The target is a bacterial glutaredoxin family protein.

Target sequence: MQLQFILKLLHSGLMPDPRHVLLYTRKGCHLCEIVKESLVKLERRGLFRWQEVDVDADDQLRRQFTDEVPVVFIDGRKAFKYRMDEREFLRKLAI

Starting antibody Fv, with VH and VL each numbered sequentially: VH: DVQLKQSGPGLVQPSQSLSITCTVSGFSLTSSMIHWVRQSPGKGLEWLGVIEGQGQTHYNAAFISRLTISKDNSKSQVFFKMNSLQANDTGIYYCGRMGLNTPKDYWGQGTSVTVSS VL: DIQMTQTTSSLSASLGDRVTISCRASQDIYDALNWYQQKPDGTVKLLIYYTSKLGSGVPSRFSGSGSGTDYSLTISNLEQEDIATYFCQQDRDVPPTFGGGTKLEIK

Structure prediction before any mutation:
Amino acid sequence: MQLQFILKLLHSGLMPDPRHVLLYTRKGCHLCEIVKESLVKLERRGLFRWQEVDVDADDQLRRQFTDEVPVVFIDGRKAFKYRMDEREFLRKLAI
Amino acid sequence: DVQLKQSGPGLVQPSQSLSITCTVSGFSLTSSMIHWVRQSPGKGLEWLGVIEGQGQTHYNAAFISRLTISKDNSKSQVFFKMNSLQANDTGIYYCGRMGLNTPKDYWGQGTSVTVSS
Amino acid sequence: DIQMTQTTSSLSASLGDRVTISCRASQDIYDALNWYQQKPDGTVKLLIYYTSKLGSGVPSRFSGSGSGTDYSLTISNLEQEDIATYFCQQDRDVPPTFGGGTKLEIK
Repeated sequence: MQLQFILKLLHSGLMPDPRHVLLYTRKGCHLCEIVKESLVKLERRGLFRWQEVDVDADDQLRRQFTDEVPVVFIDGRKAFKYRMDEREFLRKLAI
Repeated sequence: DVQLKQSGPGLVQPSQSLSITCTVSGFSLTSSMIHWVRQSPGKGLEWLGVIEGQGQTHYNAAFISRLTISKDNSKSQVFFKMNSLQANDTGIYYCGRMGLNTPKDYWGQGTSVTVSS
Repeated sequence: DIQMTQTTSSLSASLGDRVTISCRASQDIYDALNWYQQKPDGTVKLLIYYTSKLGSGVPSRFSGSGSGTDYSLTISNLEQEDIATYFCQQDRDVPPTFGGGTKLEIK
């Protein structure tokens, strides 16, 4: 699907919002920075939006994730843990 | 045409709860996120939380202990409930289909909330 | 949380002027920066998203630029309808956060 066509549909309000990606991270996490770099690069395609959540922001997140970061969620569903292959990420966005 | 209409009381007594219903039309709640934002004299614009199309919620940590966002997809309604209101919670509360990195936003008309002292 | 700073709280300009409003983030937000306009009646509208992309129906006299931690909104050829308060907002991190606003007035 061409980016120009997607942008026209978004401007009209007829399409659902772009896919929403949450990256759960911790400060000092090497693997988290690798996934972040991939998301920064891929976001340029305009097919998704992503946000970062610091798991140390509250006790509930710390208990939920423990030392198991990074984790990537797409539209509320866990998609990747620890590593994210870029081609598989794009394939999961197309679903 | 996309619309969001807000209802709920405008005057709330201290320590009581605020409930706002956001009724949407022109789109489906199953495919869109609904955000809640307030504007207050003391804190300016603050994001409060979001409910995603699949029903998942995310809250601003400052409000997570007293805020619940829920929805009924079949009635096209999103529900905002915040407990234990105090004077500094006075402000205007908005629901919206507000795009994060998208070209178009749709805002409810706002609910003016006054917490009497 | 990422702090968004608009050091200029109010700005006076004449019709036809070129105006630039600045915004700084406390850390790199990788272009996830939006601009909102709030009219005196309280109505809020998205102007610019993802640093430089025009929102739907926004006149081309509005433009955005920046990178890293430093971002700006430019209004060329100022018109009466541009009298408003302008807010920057980052949407890289949860929670997304807003600048304190810059009120634009006619001199």

All structures and binding outcomes here are computational predictions, and none has been measured in an assay.

## Trial 1: VL R92F

The sequence containing VL R92F is predicted to bind the target much more loosely than the starting design, our first baseline. In CDR-L3, R92 forms a salt bridge with target E43, packs against target W50 and hydrogen bonds to its backbone. It also pairs backbone to backbone with target E52.

Phenylalanine offers a packing surface, but its side chain has no charge or hydrogen bond donor, which probably explains the loss. The variant cannot be placed reliably on the target, so its new contacts are unknown.

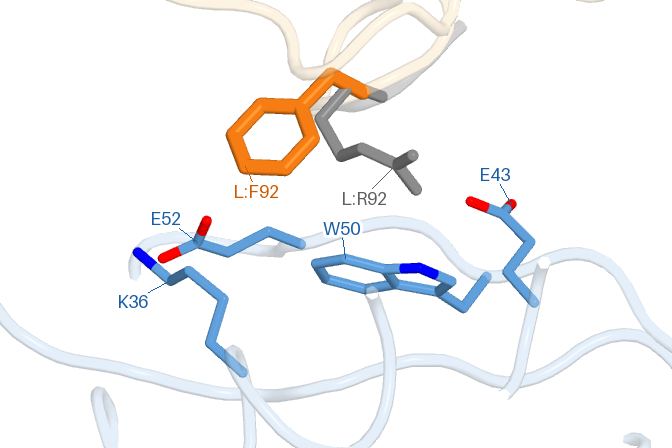
VL R92F overlaid on the baseline pose near target K36, E43, W50 and E52, with the old side chain gray, the new one orange and target residues blue. Dashes in these pictures mark polar contacts in a single prediction; the text goes by what most predictions agree on, which may be fewer bonds.

## Trial 2: VL Y49R

For VL Y49R, the computed result is a large loss in binding relative to the baseline. This framework tyrosine makes no consistent contact with the target, and the arginine variant has no dependable pose. The contacts do not explain the drop, though the tyrosine might support the neighboring loops.

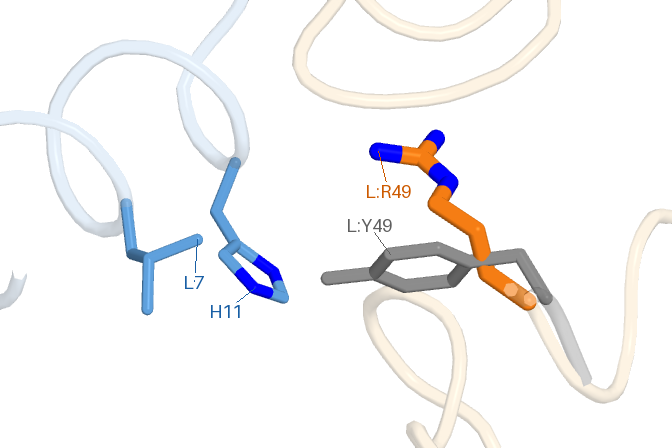
VL Y49R overlaid on the baseline pose, with target L7 and H11.

## Trial 3: VH S31W

Taken on its own, VH S31W appears in the model to strongly disfavor binding. The small CDR-H1 serine rests against target P16. Tryptophan often stacks well on proline, but here the prediction finds no convincing complex. There may be too little room for such a large ring.

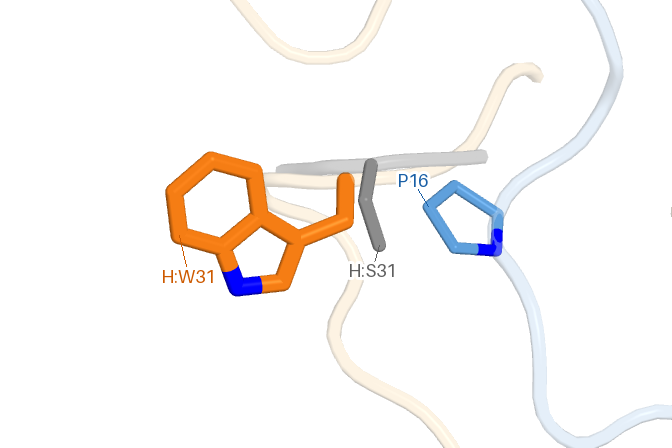
VH S31W overlaid on the baseline pose beside target P16.

## Trial 4: VH G99R, VL D31R and VL D91Q

Carrying VH G99R, VL D31R and VL D91Q, the modelled complex appears much less stable than the baseline. VH G99 in CDR-H3 has no lasting target contact. VL D31 in CDR-L1 forms a salt bridge with target R44, and VL D91 in CDR-L3 makes a backbone hydrogen bond to target Q51.

All three mutations make the binder more positive, and VL D31R turns an attractive pair into two like charges. That is a plausible cost, but with the pose unresolved, no single mutation can be blamed.

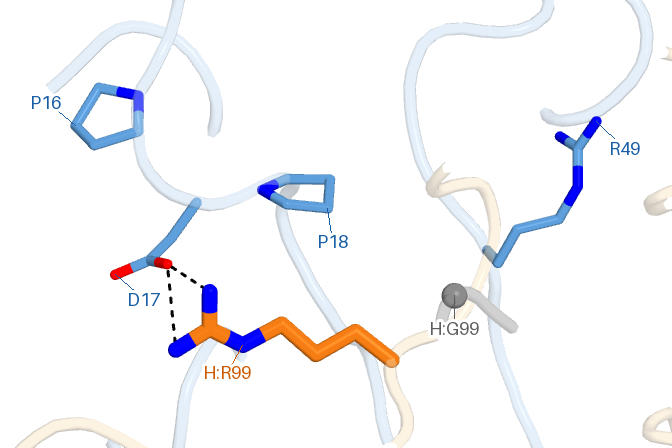
VH G99R with target P16, D17, P18 and R49.

## Trial 5: VH H58F

Predicted affinity for the VH H58F variant goes down. The CDR-H2 histidine packs against L22, on a target strand. Phenylalanine would seem a natural partner for leucine, yet the variant's placement is uncertain. The histidine's polarity or smaller ring may matter, although its one contact does not show why.

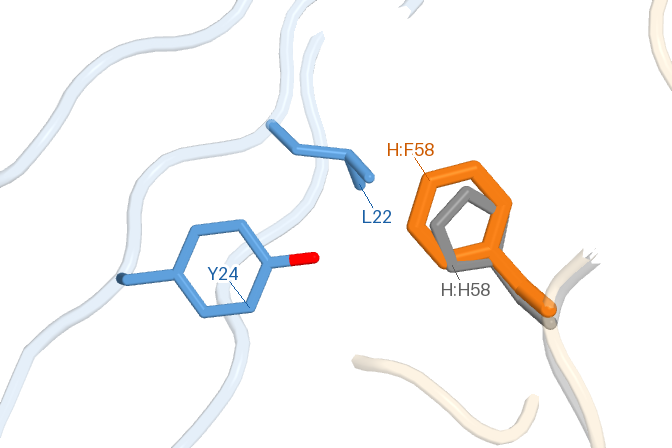
VH H58F beside target L22 and Y24.

## Trial 6: VH M33Q, VL Y50A and VL P96A

With VH M33Q, VL Y50A and VL P96A in place, the target is predicted to be engaged far worse than by the baseline. VH M33 in CDR-H1 packs against target H20 and makes a backbone hydrogen bond to target D17. VL Y50 in CDR-L2 both packs against and hydrogen bonds to target E43, while VL P96 in CDR-L3 only grazes target Q51.

No clear binding mode emerges. Losing the tyrosine's ring and hydroxyl could be costly, as could making the methionine site polar, but this trial cannot separate the effects.

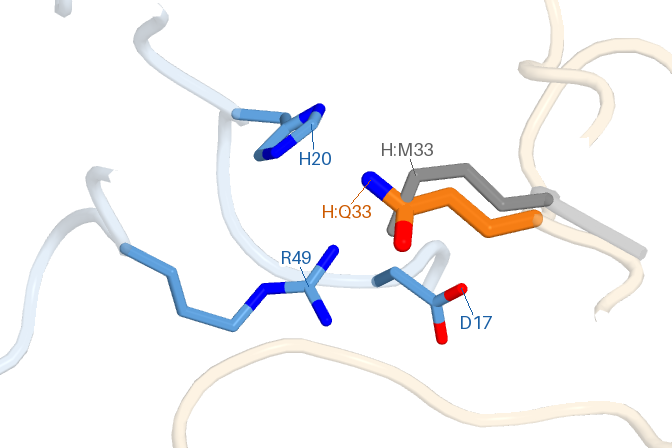
VH M33Q overlaid on the baseline pose, with target D17, H20 and R49.

## Trial 7: VL Y50H

The sequence containing VL Y50H is expected to bind much more loosely than the baseline, and the model cannot settle on a pose for it. Histidine is aromatic and can hydrogen bond, but it is shorter than tyrosine. The likely lesson is that meeting target E43 takes the right reach as well as the right chemistry.

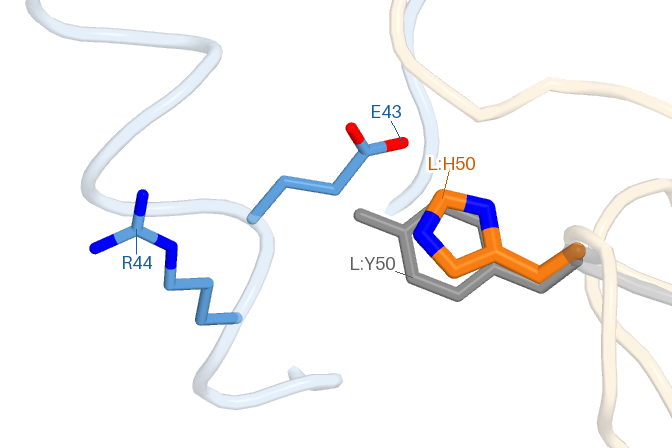
VL Y50H near target E43 and R44.

## Trial 8: VH S32G, VL D31G and VL Y50E

For the combination of VH S32G, VL D31G and VL Y50E, predicted binding falls far below the baseline. VH S32 in CDR-H1 only brushes target D17. The VL mutations remove the acid that pairs with target R44 and put a negative charge where tyrosine meets target E43.

Repulsion, a lost salt bridge and added flexibility from two glycines could all contribute. There is no trustworthy structure to help choose among them.

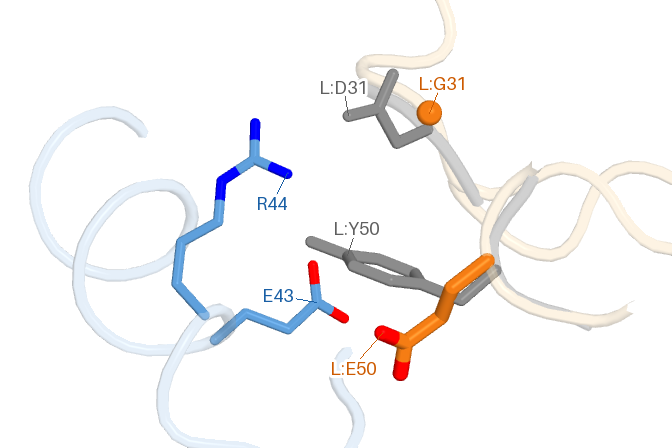
VL Y50E and VL D31G overlaid on the baseline pose near target E43 and R44.

## Trial 9: VL R92I

By itself, VL R92I is predicted to weigh heavily against binding, and it leaves the docking uncertain. Isoleucine could in principle replace some of arginine's packing against target W50, but it cannot pair with target E43. As with phenylalanine, a hydrophobic side chain does not seem to be enough.

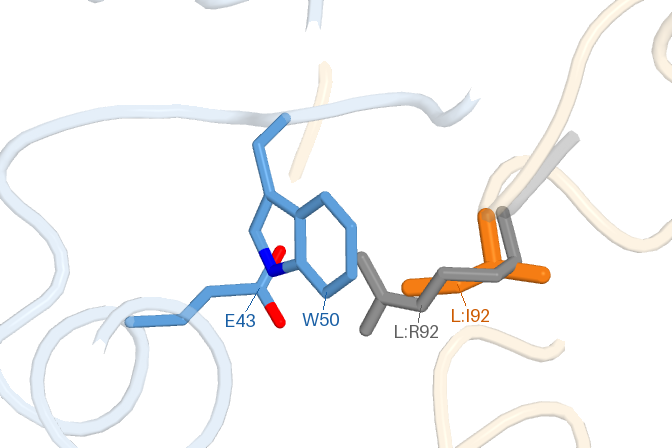
VL R92I overlaid on the baseline pose, with target E43 and W50.

## Trial 10: VL R92S

Carrying VL R92S, the predicted complex is far less stable than the baseline, with no well-defined arrangement. Serine can donate a hydrogen bond, but it is short and neutral. It probably cannot span target E43 and W50 as arginine does.

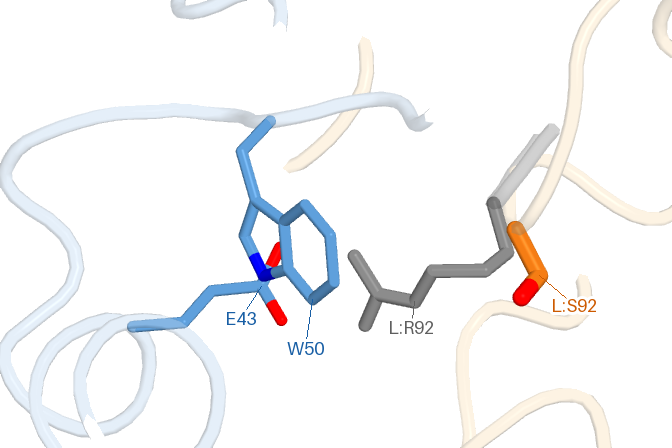
VL R92S overlaid on the baseline pose, with target E43 and W50.

## Trial 11: VL R92A

Predicted affinity for VL R92A drops sharply, again without a reliable pose. Alanine is unlikely to clash, and it keeps the backbone groups that pair with target E52. Together with the other three replacements, this suggests that what matters is the loss of arginine's long, charged side chain.

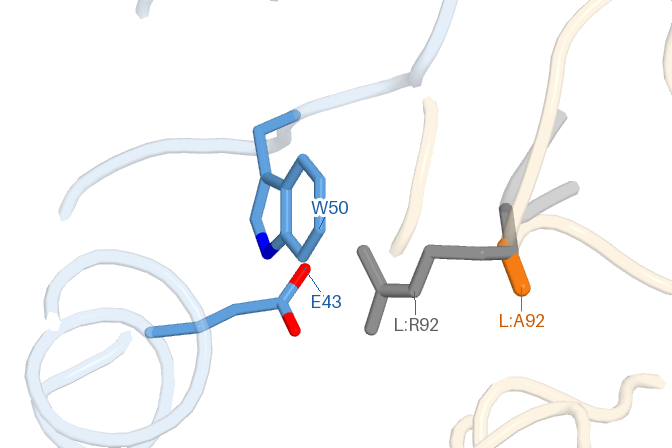
VL R92A overlaid on the baseline pose, with target E43 and W50.

## Trial 12: VH M33D, VH N101W and VL Y30I

With VH M33D, VH N101W and VL Y30I, the model has the target engaged much more poorly than by the baseline. VH M33 lies against target H20 and near D17, VH N101 in CDR-H3 packs against target R49, and VL Y30 in CDR-L1 covers V40 on a target helix.

The variant's contacts cannot be established. An aspartate near target D17 might be repelled, tryptophan might crowd the interface, and isoleucine might fall short of target V40, but none is tested alone.

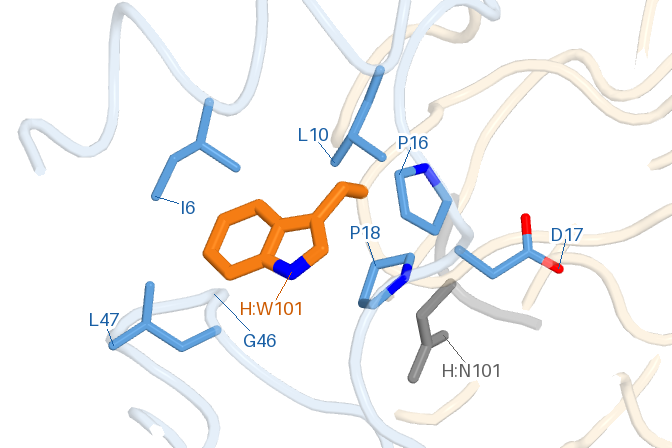
VH N101W overlaid on the baseline pose, with target residues including L10, P16, D17 and P18.

## Trial 13: VH S31N, VH Y106F and VL Y30V

The sequence containing VH S31N, VH Y106F and VL Y30V is predicted to bind far more loosely than the baseline. VH S31N enlarges the residue against target P16. VH Y106F removes a hydroxyl from a CDR-H3 residue that only skims target S12 and G13, and VL Y30V shortens the side chain on target V40.

No credible pose results. Both trials that shrink VL Y30 fare badly, as do both that enlarge VH S31, but the accompanying mutations leave the cause open here.

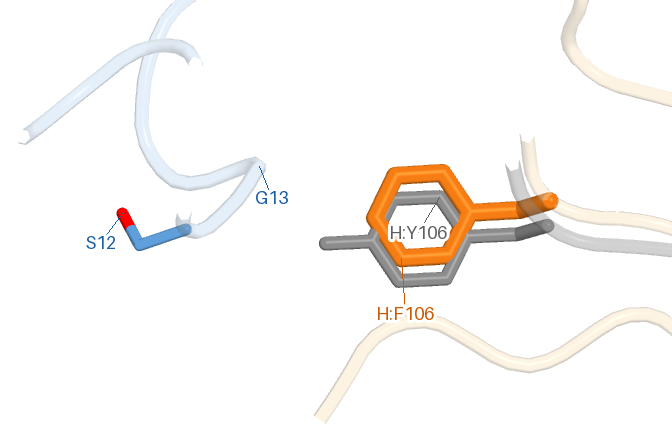
VH Y106F beside target S12 and G13.

## Trial 14: VH L100F

For VH L100F, the computed result is a gain in binding over the baseline. In CDR-H3, leucine packs against target R49 and Q51. Phenylalanine keeps both contacts and also reaches H20 on another target strand.

The broader, flat ring probably fills this space more completely. Although all three target residues are polar, their side chains have flat faces that suit aromatic packing. VH L100F is carried forward in the new baseline.

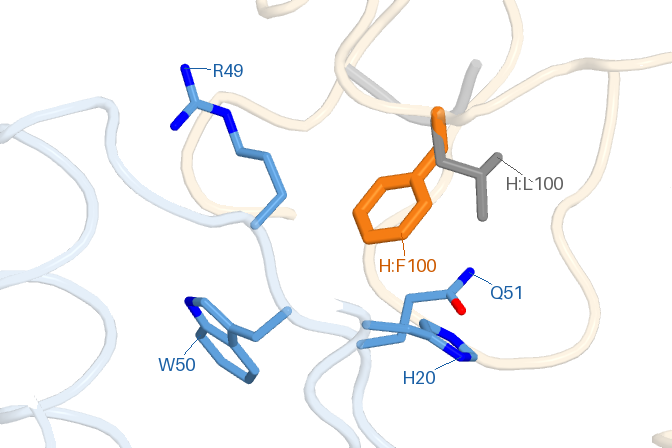
VH L100F among target H20, R49, W50 and Q51.

## Trial 15: VL A32S

As a single addition to the new baseline, VL A32S appears in the prediction to strongly disfavor binding. This CDR-L1 alanine has no persistent target contact, and the serine variant cannot be positioned with confidence. The contacts offer no explanation for so large an effect from one hydroxyl.

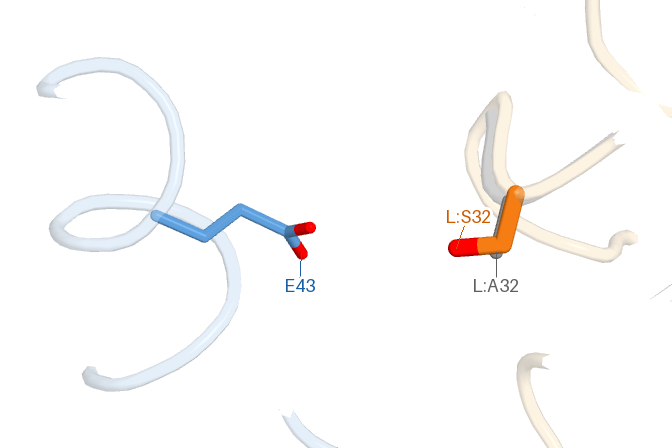
VL A32S near target E43.

## Trial 16: VL A32S, VL P95R and VL P96V

Carrying VL A32S, P95R and P96V, the modelled complex appears much more stable than the baseline. VL S32 now hydrogen bonds to target R49. In CDR-L3, R95 lightly touches target A57, where proline had no steady contact, and V96 grazes target Q51 much as its proline did.

The pose also shifts. VH H58 gains packing against target V53, VH T102 gains packing against target D17, and VL D93 gains a backbone hydrogen bond to target Q51. In exchange, the hydrogen bonds from VH M33 to target D17 and from VH E52 to target H20 disappear, as does the packing of VH Q56 on target G76.

Since A32S alone fares badly, the gain needs one or both CDR-L3 mutations. Replacing two rigid prolines may let the loop settle differently and bring the serine to target R49, though the serine's own contribution is not isolated. All three mutations join the baseline.

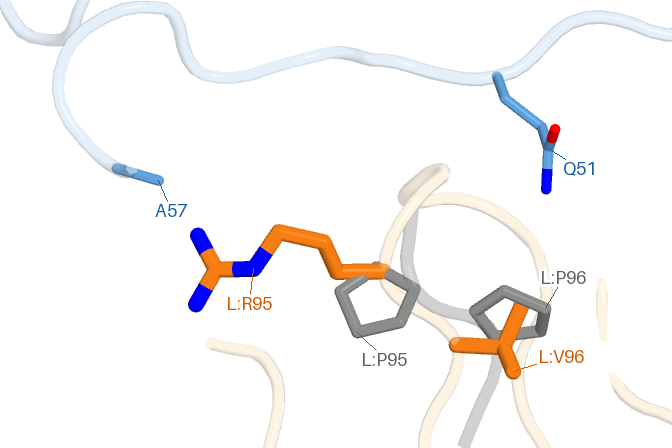
VL P95R and VL P96V with target Q51 and A57.

## Trial 17: VL S32D

Predicted affinity for VL S32D goes down steeply, and the pose becomes uncertain. Serine hydrogen bonds to target R49, so aspartate might seem to offer a salt bridge. However, VL D91 already pairs with that arginine, and target E43 is nearby. A larger, negative side chain may be crowded or repelled here. The baseline keeps its serine.

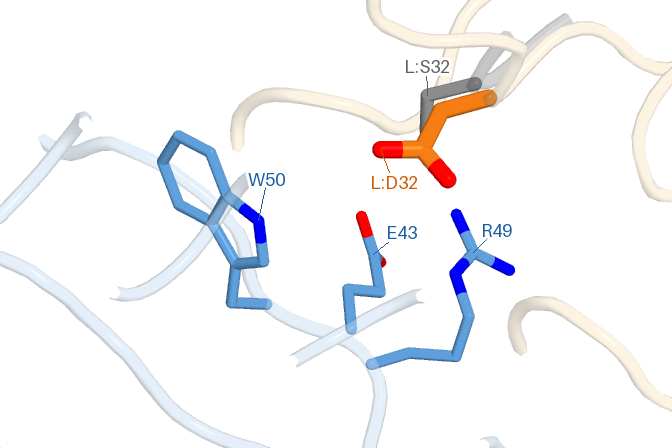
VL S32D overlaid on the baseline pose near target E43, R49 and W50.

## What the predictions favor

The best design is the one from trial 16, combining VH L100F with VL A32S, P95R and P96V. It has a confidently modelled interface and is predicted to bind far better than the start.

Final sequence: VH: DVQLKQSGPGLVQPSQSLSITCTVSGFSLTSSMIHWVRQSPGKGLEWLGVIEGQGQTHYNAAFISRLTISKDNSKSQVFFKMNSLQANDTGIYYCGRMGFNTPKDYWGQGTSVTVSS VL: DIQMTQTTSSLSASLGDRVTISCRASQDIYDSLNWYQQKPDGTVKLLIYYTSKLGSGVPSRFSGSGSGTDYSLTISNLEQEDIATYFCQQDRDVRVTFGGGTKLEIK

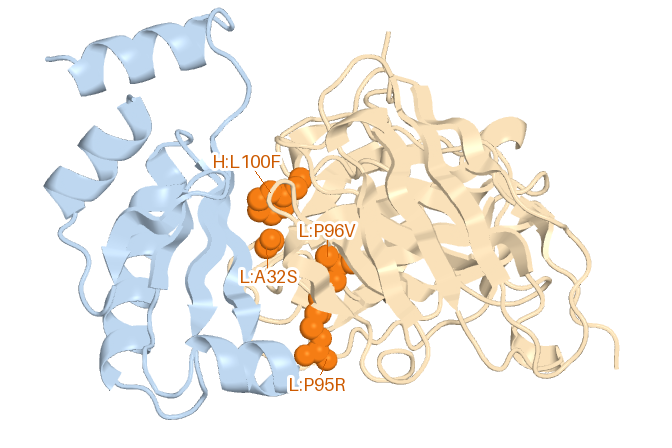
The whole final complex, with the target pale blue, the binder pale orange and side chains that differ from the start as orange spheres.

The predictions favor a binder centered on the target strand from R49 to V53. VL D91, D93 and V94 make backbone hydrogen bonds with target Q51 and E52. An aromatic ring at VH 100 packs against target H20, R49, W50 and Q51, while VL D91 and S32 give target R49 a salt bridge and a hydrogen bond.

On the adjoining helix, the predictions favor a long, positive arginine at VL 92, bridging target E43 and W50, and a tyrosine at VL 50, packed against target E43 and R49. VL Y30 covers target K36 and V40. Elsewhere, VH M33 packs on target H20 and L22, and VH H58 on target V53.

The changes to avoid are neutral replacements for VL R92, histidine at VL 50, aspartate at VL 32, arginine at VL 49, tryptophan at VH 31 and phenylalanine at VH 58. Context also matters: the small, polar serine at VL 32 is favored only in the design that also replaces the CDR-L3 prolines.